Designing an antibody against an AlpA family phage regulatory protein

The site on this Neisseriaceae protein poses a problem of mixed chemistry: lysines and arginines lie among acidic, polar and hydrophobic residues, and an antibody Fv must accommodate them together. All structures and outcomes here come from computation, not experiment.

Target: MNQENLTAQEVADLLGIGRRTFLQNYATRPDFPDRIRISKKVQFWKSSEIAQWQDRHQEKRPKVEPV

Starting antibody: VH: QVQLPESGPRLVKPSETLSLTCSVSGEPINIGDLSWTWIRQHPGKGLEWIGNIFYNGRTDYSPSLKTRLTISIDTSKNQFYLRLNSATAADTAVYYCARIKAIGISELGVEPQDEVWGQGTTVTVSS VL: DIVMTQSPLSLPVTPGEPASISCRSSQSLLSSYGLNLLDWYLQKPGQSPQLLIYLASNRASGVPDRFSGSGSGTYFTLKISRVEAEDVGVYYCMQDYQDPSTFGQGTKVEIK

Folding the sequences together gives this model.
């Protein structure tokens, strides 16, 4: 079962980095998915958006055309 | 451990600006899941939320105070500030600063929450 | 503004007895994500407020399990299963559903 919503710690774990590194260096990037903030005290990220962000940063090997 | 001493003048004359500083020790003020809040308690009454500033500088102000209110943050000094213009006797209160941590919710549960409050400082607005 | 109404406003207790405080909001505090955005605070004599319960039913770090919160929508209850002398003070409910956040008037709990 996929988690639909991720906490800050869960996003950090998924990216293989520390919570503070995630919050200061990744969550603040213009291209990083926006958090959902329900109130001043409650937030999360959508896992599908994190996955899409990871896909966009995957280096893809050059396409080789048939001879 | 996190501490939040409030400081500033204890007596303010009517029409002057009420200015307070909350000094944050034990952690950086700009961590991306933190926000910083001012609350006050009038004599013999309950608690009133004043406003909040997030790590990125976004502010939320009480509508009743918004036209007089500025909350700001200085990450180099690890402090945040309350400024309330045109003070009146109705602004006499104990003022608290507080650290609010935004917690996450997932299928695995609700993250633990704690809050850290300063000890409060009394401000009297009087001639 | 959302009005928060507490009952009772004064609650004399005998140590070892249970205690119950109610909080009613002028509109629902249930978010579209199924969370009740209501917190409980205790202000002990001479101290700043401290968080007891968040999101209606979750105990904050270090809060004893004799404290429990329940309720949904517009009606919420804080219960102390066995009151201890250290539990005296003023209890507040607070909504964080919309700005401005607003508090109940407080319930003063004291030893009789």

Numbering is sequential along each chain. Antibody residues are marked heavy-chain or light-chain, and unmarked residues belong to the target. Each trial mutates the current lead, initially the starting antibody, and is compared with it.

Trial 1. Heavy-chain Ser35 (CDR-H1) grazes Lys40, while heavy-chain Tyr55 (CDR-H2) packs against and hydrogen-bonds to the target's Arg35. Is the S35K, Y55W variant worth synthesizing for tighter binding? Result: No, it is predicted to bind worse. The tryptophan keeps the packing but loses the hydrogen bond, and the new lysine brings positive charge near Lys40 and Lys41. Either could be responsible.

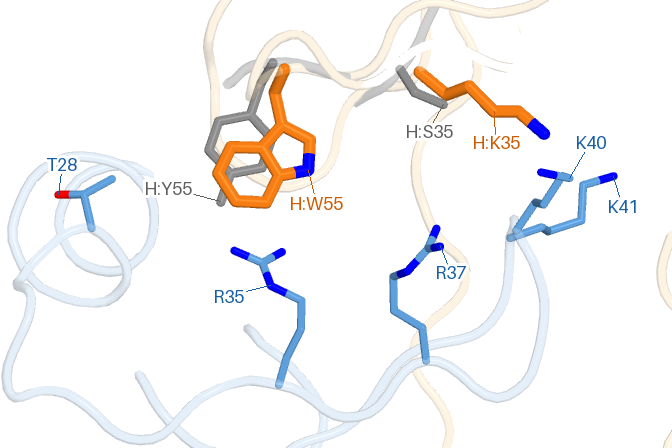
Heavy-chain Y55W and S35K near target Arg35, Arg37, Lys40 and Lys41, with old side chains gray, new ones orange and target residues blue. Here and below, any dashes link polar atoms that lie close in one sampled model; the discussion ignores those that don't recur across predictions.

Trial 2. Heavy-chain Ile105 (CDR-H3) packs against Val42. In CDR-L1, light-chain Tyr33 touches Ile38 and Phe44, light-chain Leu37 touches Ile38, and light-chain Asp39 forms a salt bridge with Lys41. What is the consequence of heavy-chain I105Y with light-chain Y33N, L37R and D39Y? Result: Greatly reduced predicted binding. No reliable pose emerges. Putting polar groups against a hydrophobic patch while removing a lysine's counter-charge is a plausible cause.

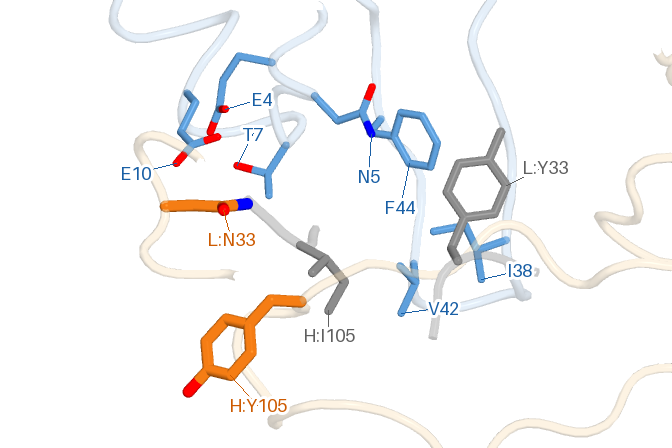
Heavy-chain I105Y and light-chain Y33N, with target residues including Ile38, Val42 and Phe44.

Trial 3. In CDR-H3, heavy-chain Ile103 makes backbone-to-backbone hydrogen bonds with Lys41 and Gln43. Heavy-chain Glu107 touches Gln3 and bonds to the backbone of Glu4, despite their like charges. Is binding impaired by I103P with E107K? Result: Yes, severely, in the prediction. The complex cannot be modelled with confidence. Proline lacks an amide hydrogen and may break the backbone pairing, though the charge reversal could also contribute.

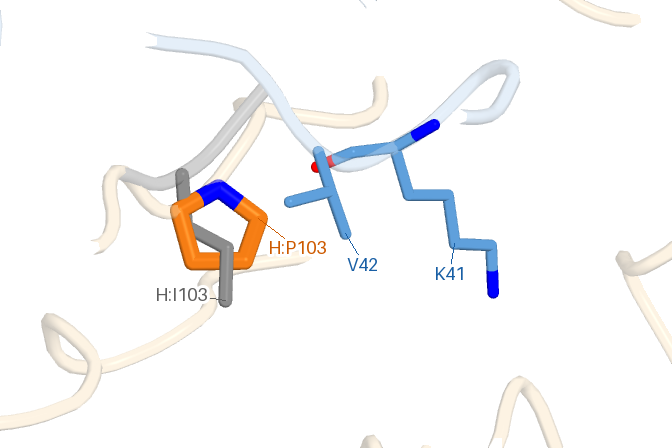
Heavy-chain I103P beside target Lys41 and Val42.

Trial 4. Heavy-chain Asp60 (CDR-H2) only brushes Lys40. Would D60N help or hurt the interaction? Result: Neither, really, as modelled, so the lead stays. Asparagine brushes Lys40 too, and CDR-H3 gains hydrogen bonds to Gln43 without evident benefit. This peripheral charge seems dispensable.

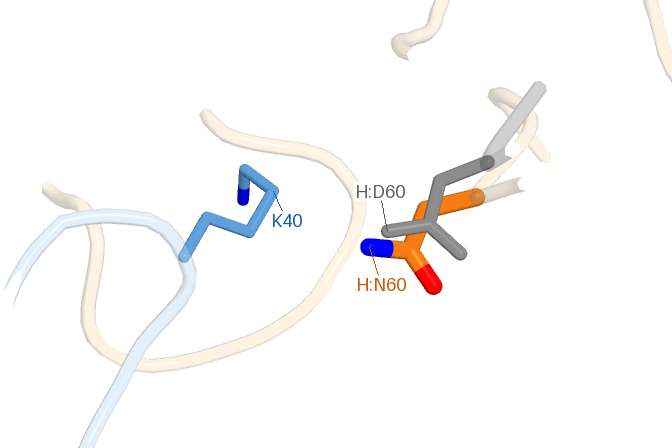
Heavy-chain D60N beside target Lys40.

Trial 5. Heavy-chain Val110 (CDR-H3) has no consistent contact with the target. Is the interaction likely to be reinforced by V110P? Result: Yes, it is predicted to be, and this variant becomes the current lead. Proline makes no steady contact either. Heavy-chain Ile100 gains packing against Lys40 and heavy-chain Lys101 moves clear of Arg19, while contacts with Val42 and Gln3 lapse. Proline may act indirectly, stiffening the loop in a useful shape.

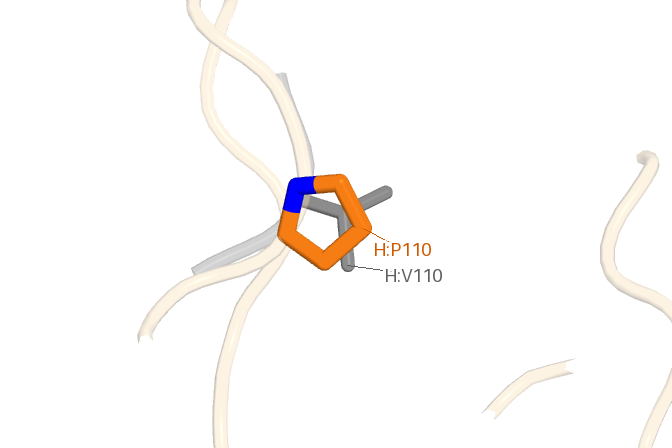
Heavy-chain V110P, with no target residue close enough to draw.

Trial 6. Heavy-chain Ile103 pairs its backbone with Lys41 and Gln43. Does I103L give the target a stronger partner? Result: No, an equivalent one is predicted, and the mutation is not kept. Leucine retains both backbone bonds, suggesting that the main chain matters more here than side-chain branching.

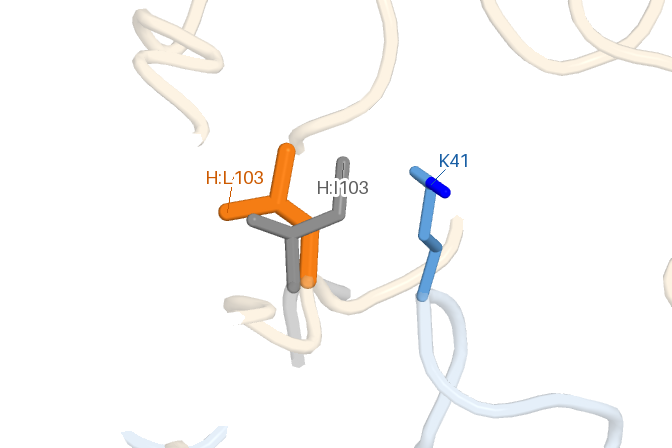
Heavy-chain I103L beside target Lys41.

Trial 7. Heavy-chain Ile31 (CDR-H1) lightly touches Arg20 and Gln24, and heavy-chain Gln113 (CDR-H3) grazes Lys41. Is the I31S, Q113D variant worth making? Result: No, weaker binding is expected. Neither new residue holds a contact, so the aspartate finds no salt bridge. Neighbouring packing against Arg20, Lys41 and Thr7 disappears, which may explain the decline.

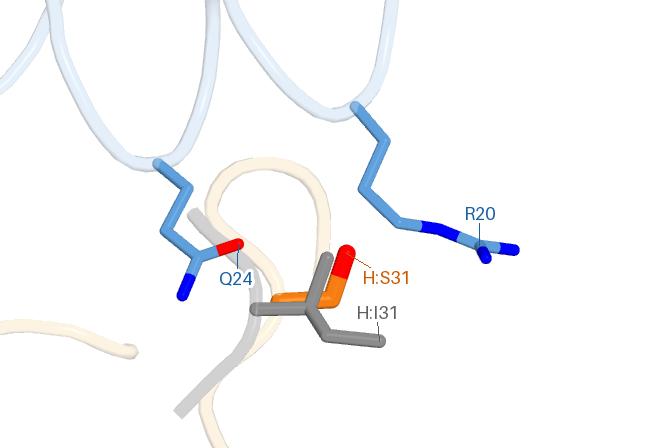
Heavy-chain I31S near target Arg20 and Gln24.

Trial 8. Heavy-chain Glu115 (CDR-H3) forms a salt bridge with Lys41, and light-chain Tyr33 rests against Ile38 and Phe44. What do heavy-chain E115R and light-chain Y33W do to binding? Result: Predicted binding falls sharply. No dependable pose is found. Arginine would repel the lysine that glutamate attracts, and tryptophan may crowd the hydrophobic patch, but the effects cannot be separated.

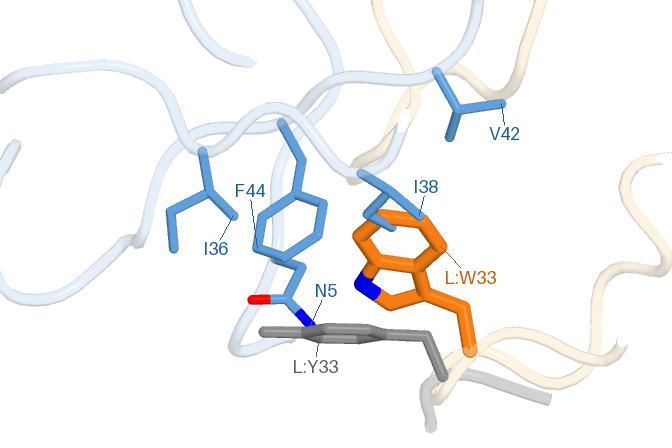
Light-chain Y33W, laid onto the earlier design's pose, with target residues including Ile38, Val42 and Phe44.

Trial 9. In the current lead, heavy-chain Glu111 (CDR-H3) packs against Thr7, and heavy-chain Glu115 pairs with Lys41. Is binding impaired by E111L with E115L? Result: Yes, the model predicts impairment. Neither leucine keeps a steady contact. Losing the Lys41 salt bridge is a likely contributor, since leucine cannot offset a positive charge.

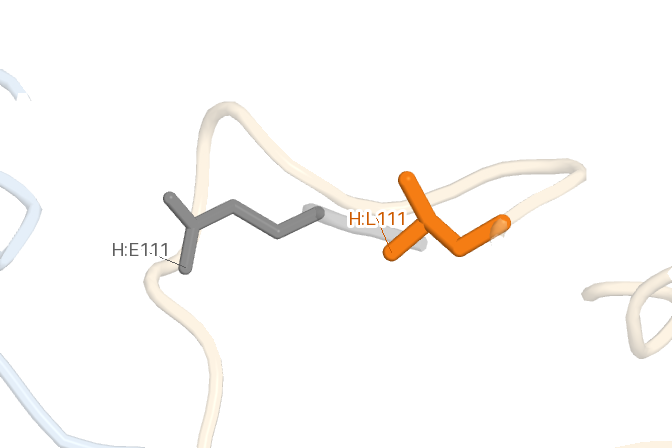
Heavy-chain E111L, with the old binder laid onto the new pose and no target residue close enough to draw.

Trial 10. In CDR-H3, heavy-chain Ile100 packs against Lys40 and Lys41, while heavy-chain Gly104 skims Thr7 and Gln43. Would I100M with G104S help or hurt? Result: Hurt, and by a large predicted margin. Serine packs against Thr7 and hydrogen-bonds to Gln43, but methionine only grazes Lys41, and other packing around Lys40, Lys41 and Val42 is lost. Those losses, or strain from replacing glycine, may outweigh the new bond.

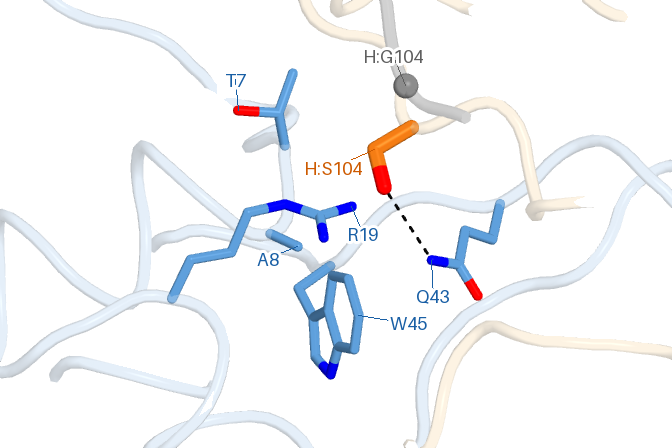
Heavy-chain G104S, with target residues including Thr7, Ala8 and Gln43.

Trial 11. Heavy-chain Lys101 (CDR-H3) just reaches Lys41, and heavy-chain Gly104 skims Thr7 and Gln43. Are K101W and G104Y likely to reinforce the interaction? Result: No, they are predicted to undermine it. Tryptophan still only grazes Lys41. Tyrosine packs against Thr7, Ala8, Gln43 and Trp45 and hydrogen-bonds to Arg35, but heavy-chain Gly32 loses its own bond to that arginine. The added bulk may displace established contacts.

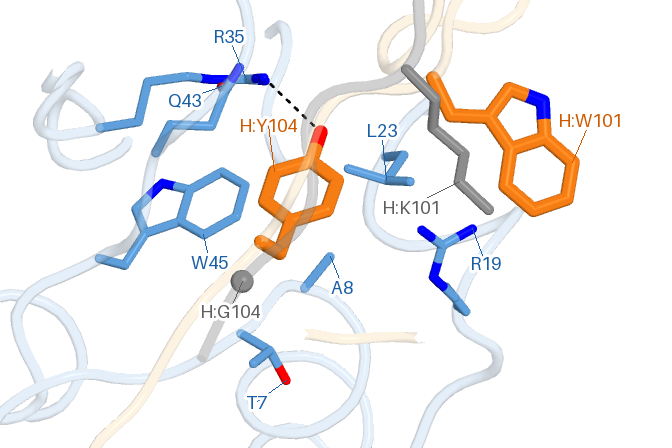
Heavy-chain G104Y and K101W, with target residues including Thr7, Arg35, Gln43 and Trp45.

Trial 12. In CDR-H3, heavy-chain Ala102 packs against Lys41 and Gln43, while heavy-chain Leu108 has no lasting contact in the current lead. Do A102I and L108N give the target a stronger partner? Result: Yes, a stronger one by prediction, and both are carried forward. Isoleucine extends the packing to Val42, and asparagine hydrogen-bonds to Gln3 and Glu10. Fuller hydrophobic contact and a polar group facing polar neighbours could each contribute.

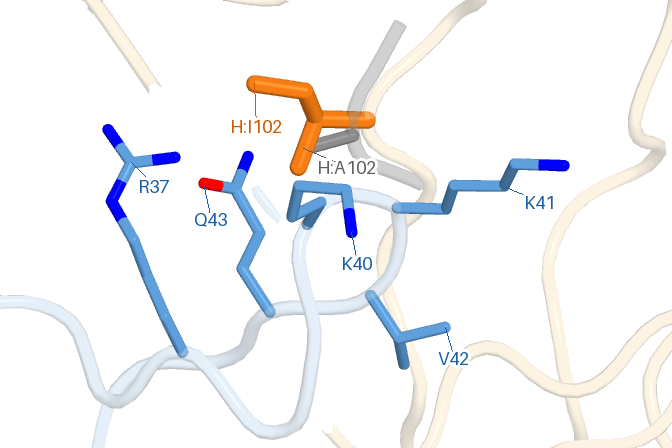
Heavy-chain A102I, with target residues including Lys41, Val42 and Gln43.

Trial 13. In CDR-H2, heavy-chain Asn56 makes no regular contact, and heavy-chain Asp60 now packs against Lys40. Light-chain Tyr33 touches Ile38 and Phe44, and light-chain Asp99 (CDR-L3) forms a salt bridge with Lys40. Is heavy-chain N56D and D60N with light-chain Y33L and D99T worth synthesizing? Result: Yes, tighter binding is predicted, and all four enter the current lead. The new aspartate makes no steady contact, asparagine and leucine preserve the packing, and threonine hydrogen-bonds to Lys40. Light-chain Asp96 gains bonds to the backbone of Lys40 and Lys41, perhaps reflecting a closer fit. No single mutation can be credited.

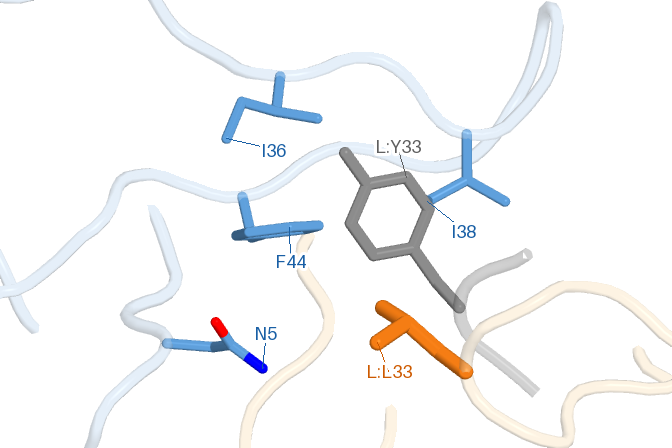
Light-chain Y33L, with target residues including Ile38 and Phe44.

Trial 14. Heavy-chain Ile100 touches Lys41, and heavy-chain Ile102 packs along Lys41, Val42 and Gln43. Heavy-chain Glu107 touches Gln3 and bonds to the Glu4 and Asn5 backbone, while heavy-chain Asn108 bonds to Gln3 and Glu10. What follows from I100V, I102S, E107K and N108R together? Result: Much weaker predicted binding. Valine still touches Lys41, serine bonds to Arg37, and lysine and arginine form salt bridges with Glu4 and Glu10, respectively. These gains apparently cannot repay the lost hydrogen bonds and the packing serine gives up on Lys41 and Val42.

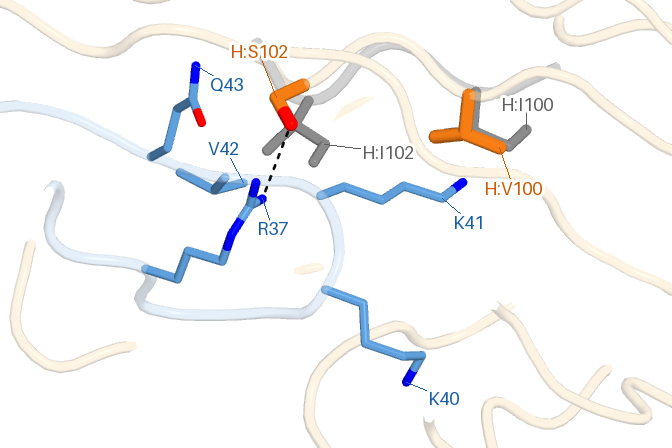
Heavy-chain I102S and I100V, with target residues including Arg37, Lys41, Val42 and Gln43.

Trial 15. Heavy-chain Ile100 packs against Lys41. Is binding impaired by I100V alone? Result: No, predicted binding is preserved, and the lead stays. Valine makes the same contact with one carbon fewer. The drop in trial 14 therefore probably arises from the other mutations or their combination.

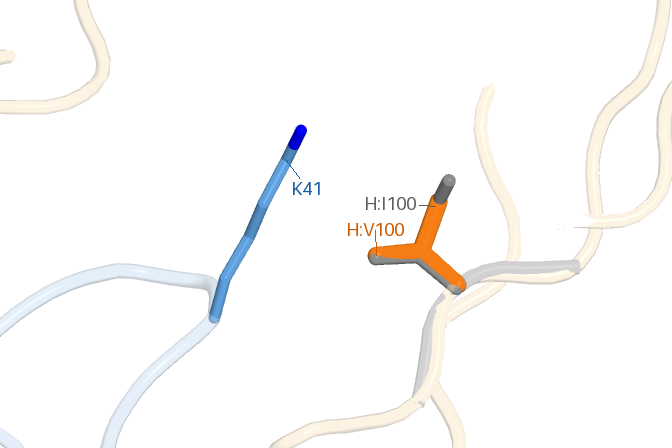
Heavy-chain I100V beside target Lys41.

Trial 16. Heavy-chain Phe54 (CDR-H2) packs against Arg37 and Lys40, and heavy-chain Gln113 grazes Lys41. Light-chain Leu33 touches Ile38 and Phe44, and light-chain Leu35 (CDR-L1) brushes Val42. Would heavy-chain F54S and Q113H with light-chain L33V and L35H help or hurt? Result: They are predicted to hurt greatly. Valine keeps both contacts, but neither histidine holds one. Serine bonds to Arg37 while surrendering the ring's packing, a plausible cost because aromatic rings suit long, positively charged side chains.

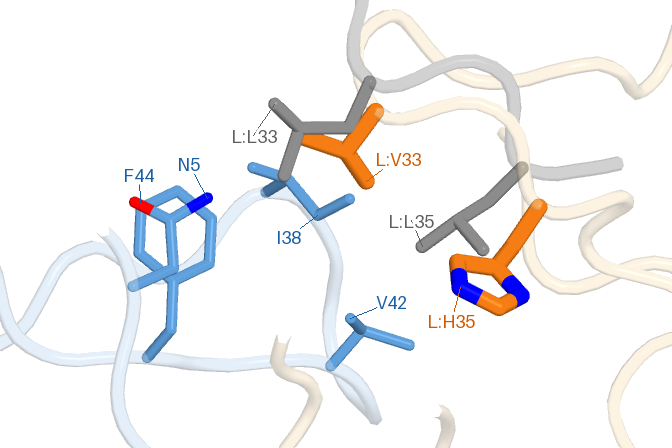
Light-chain L33V and L35H, with target residues including Ile38, Val42 and Phe44.

Trial 17. Heavy-chain Gln113 grazes Lys41, and light-chain Ser31 (CDR-L1) grazes Ile38. Are heavy-chain Q113A and light-chain S31D likely to reinforce the interaction? Result: No, it is expected to stay about as it is, and neither is kept. Alanine loses its contact, aspartate packs against Ile38, and contacts with Ser39, Val42 and Gln43 lapse elsewhere. Both positions seem peripheral, or their effects cancel.

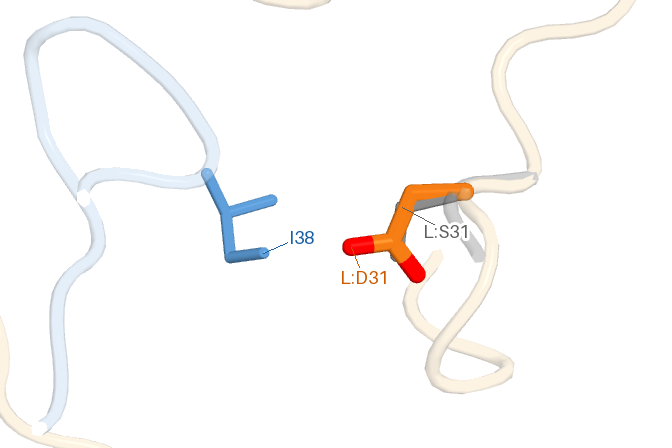
Light-chain S31D beside target Ile38.

The best design overall comes from trial 13, carrying heavy-chain N56D, D60N, A102I, L108N and V110P with light-chain Y33L and D99T. It has a confidently modelled interface and is predicted to bind far better than the start.

Final antibody: VH: QVQLPESGPRLVKPSETLSLTCSVSGEPINIGDLSWTWIRQHPGKGLEWIGNIFYDGRTNYSPSLKTRLTISIDTSKNQFYLRLNSATAADTAVYYCARIKIIGISENGPEPQDEVWGQGTTVTVSS VL: DIVMTQSPLSLPVTPGEPASISCRSSQSLLSSLGLNLLDWYLQKPGQSPQLLIYLASNRASGVPDRFSGSGSGTYFTLKISRVEAEDVGVYYCMQDYQTPSTFGQGTKVEIK

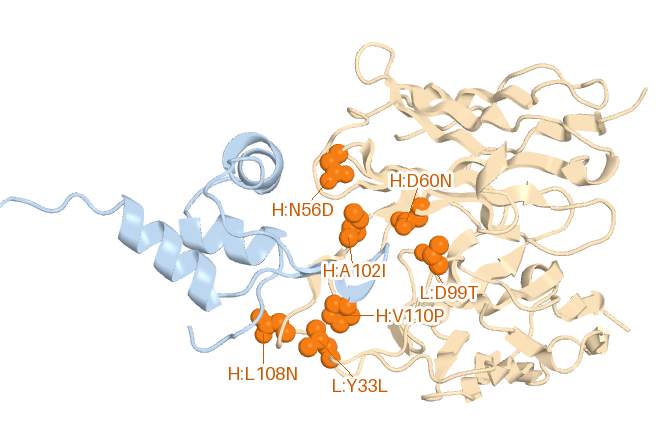
The whole final complex, with the target pale blue, the antibody pale orange and side chains that differ from the start as orange spheres.

For this target, the predictions favor an interface centred on the stretch from Arg37 to Phe44. Lys41 is met by acids at heavy-chain 115 and light-chain 39. Lys40 takes an acid at light-chain 96 and hydrogen-bonding groups at light-chain 99 and 101. Aromatic rings at heavy-chain 54 and 55 lie against Lys40, Arg37 and Arg35, while heavy-chain Asp33 and Glu111 pair with Arg19.

The favored CDR-H3 pairs its backbone with Lys41 and Gln43, with isoleucine or leucine at heavy-chain 103, glycine at 104 and proline at 110. Isoleucine or valine suits heavy-chain 100. Moderately sized hydrophobic side chains at heavy-chain 102 and 105 and light-chain 33 cover Ile38, Val42 and Phe44, and a neutral polar residue at heavy-chain 108 reaches Gln3 and Glu10.

Although the evidence comes mostly from combined mutations, the predictions argue against stripping acids from Lys41, adding positive charge beside it, putting proline in the paired backbone, replacing heavy-chain Gly104, or trading established packing for an isolated polar contact.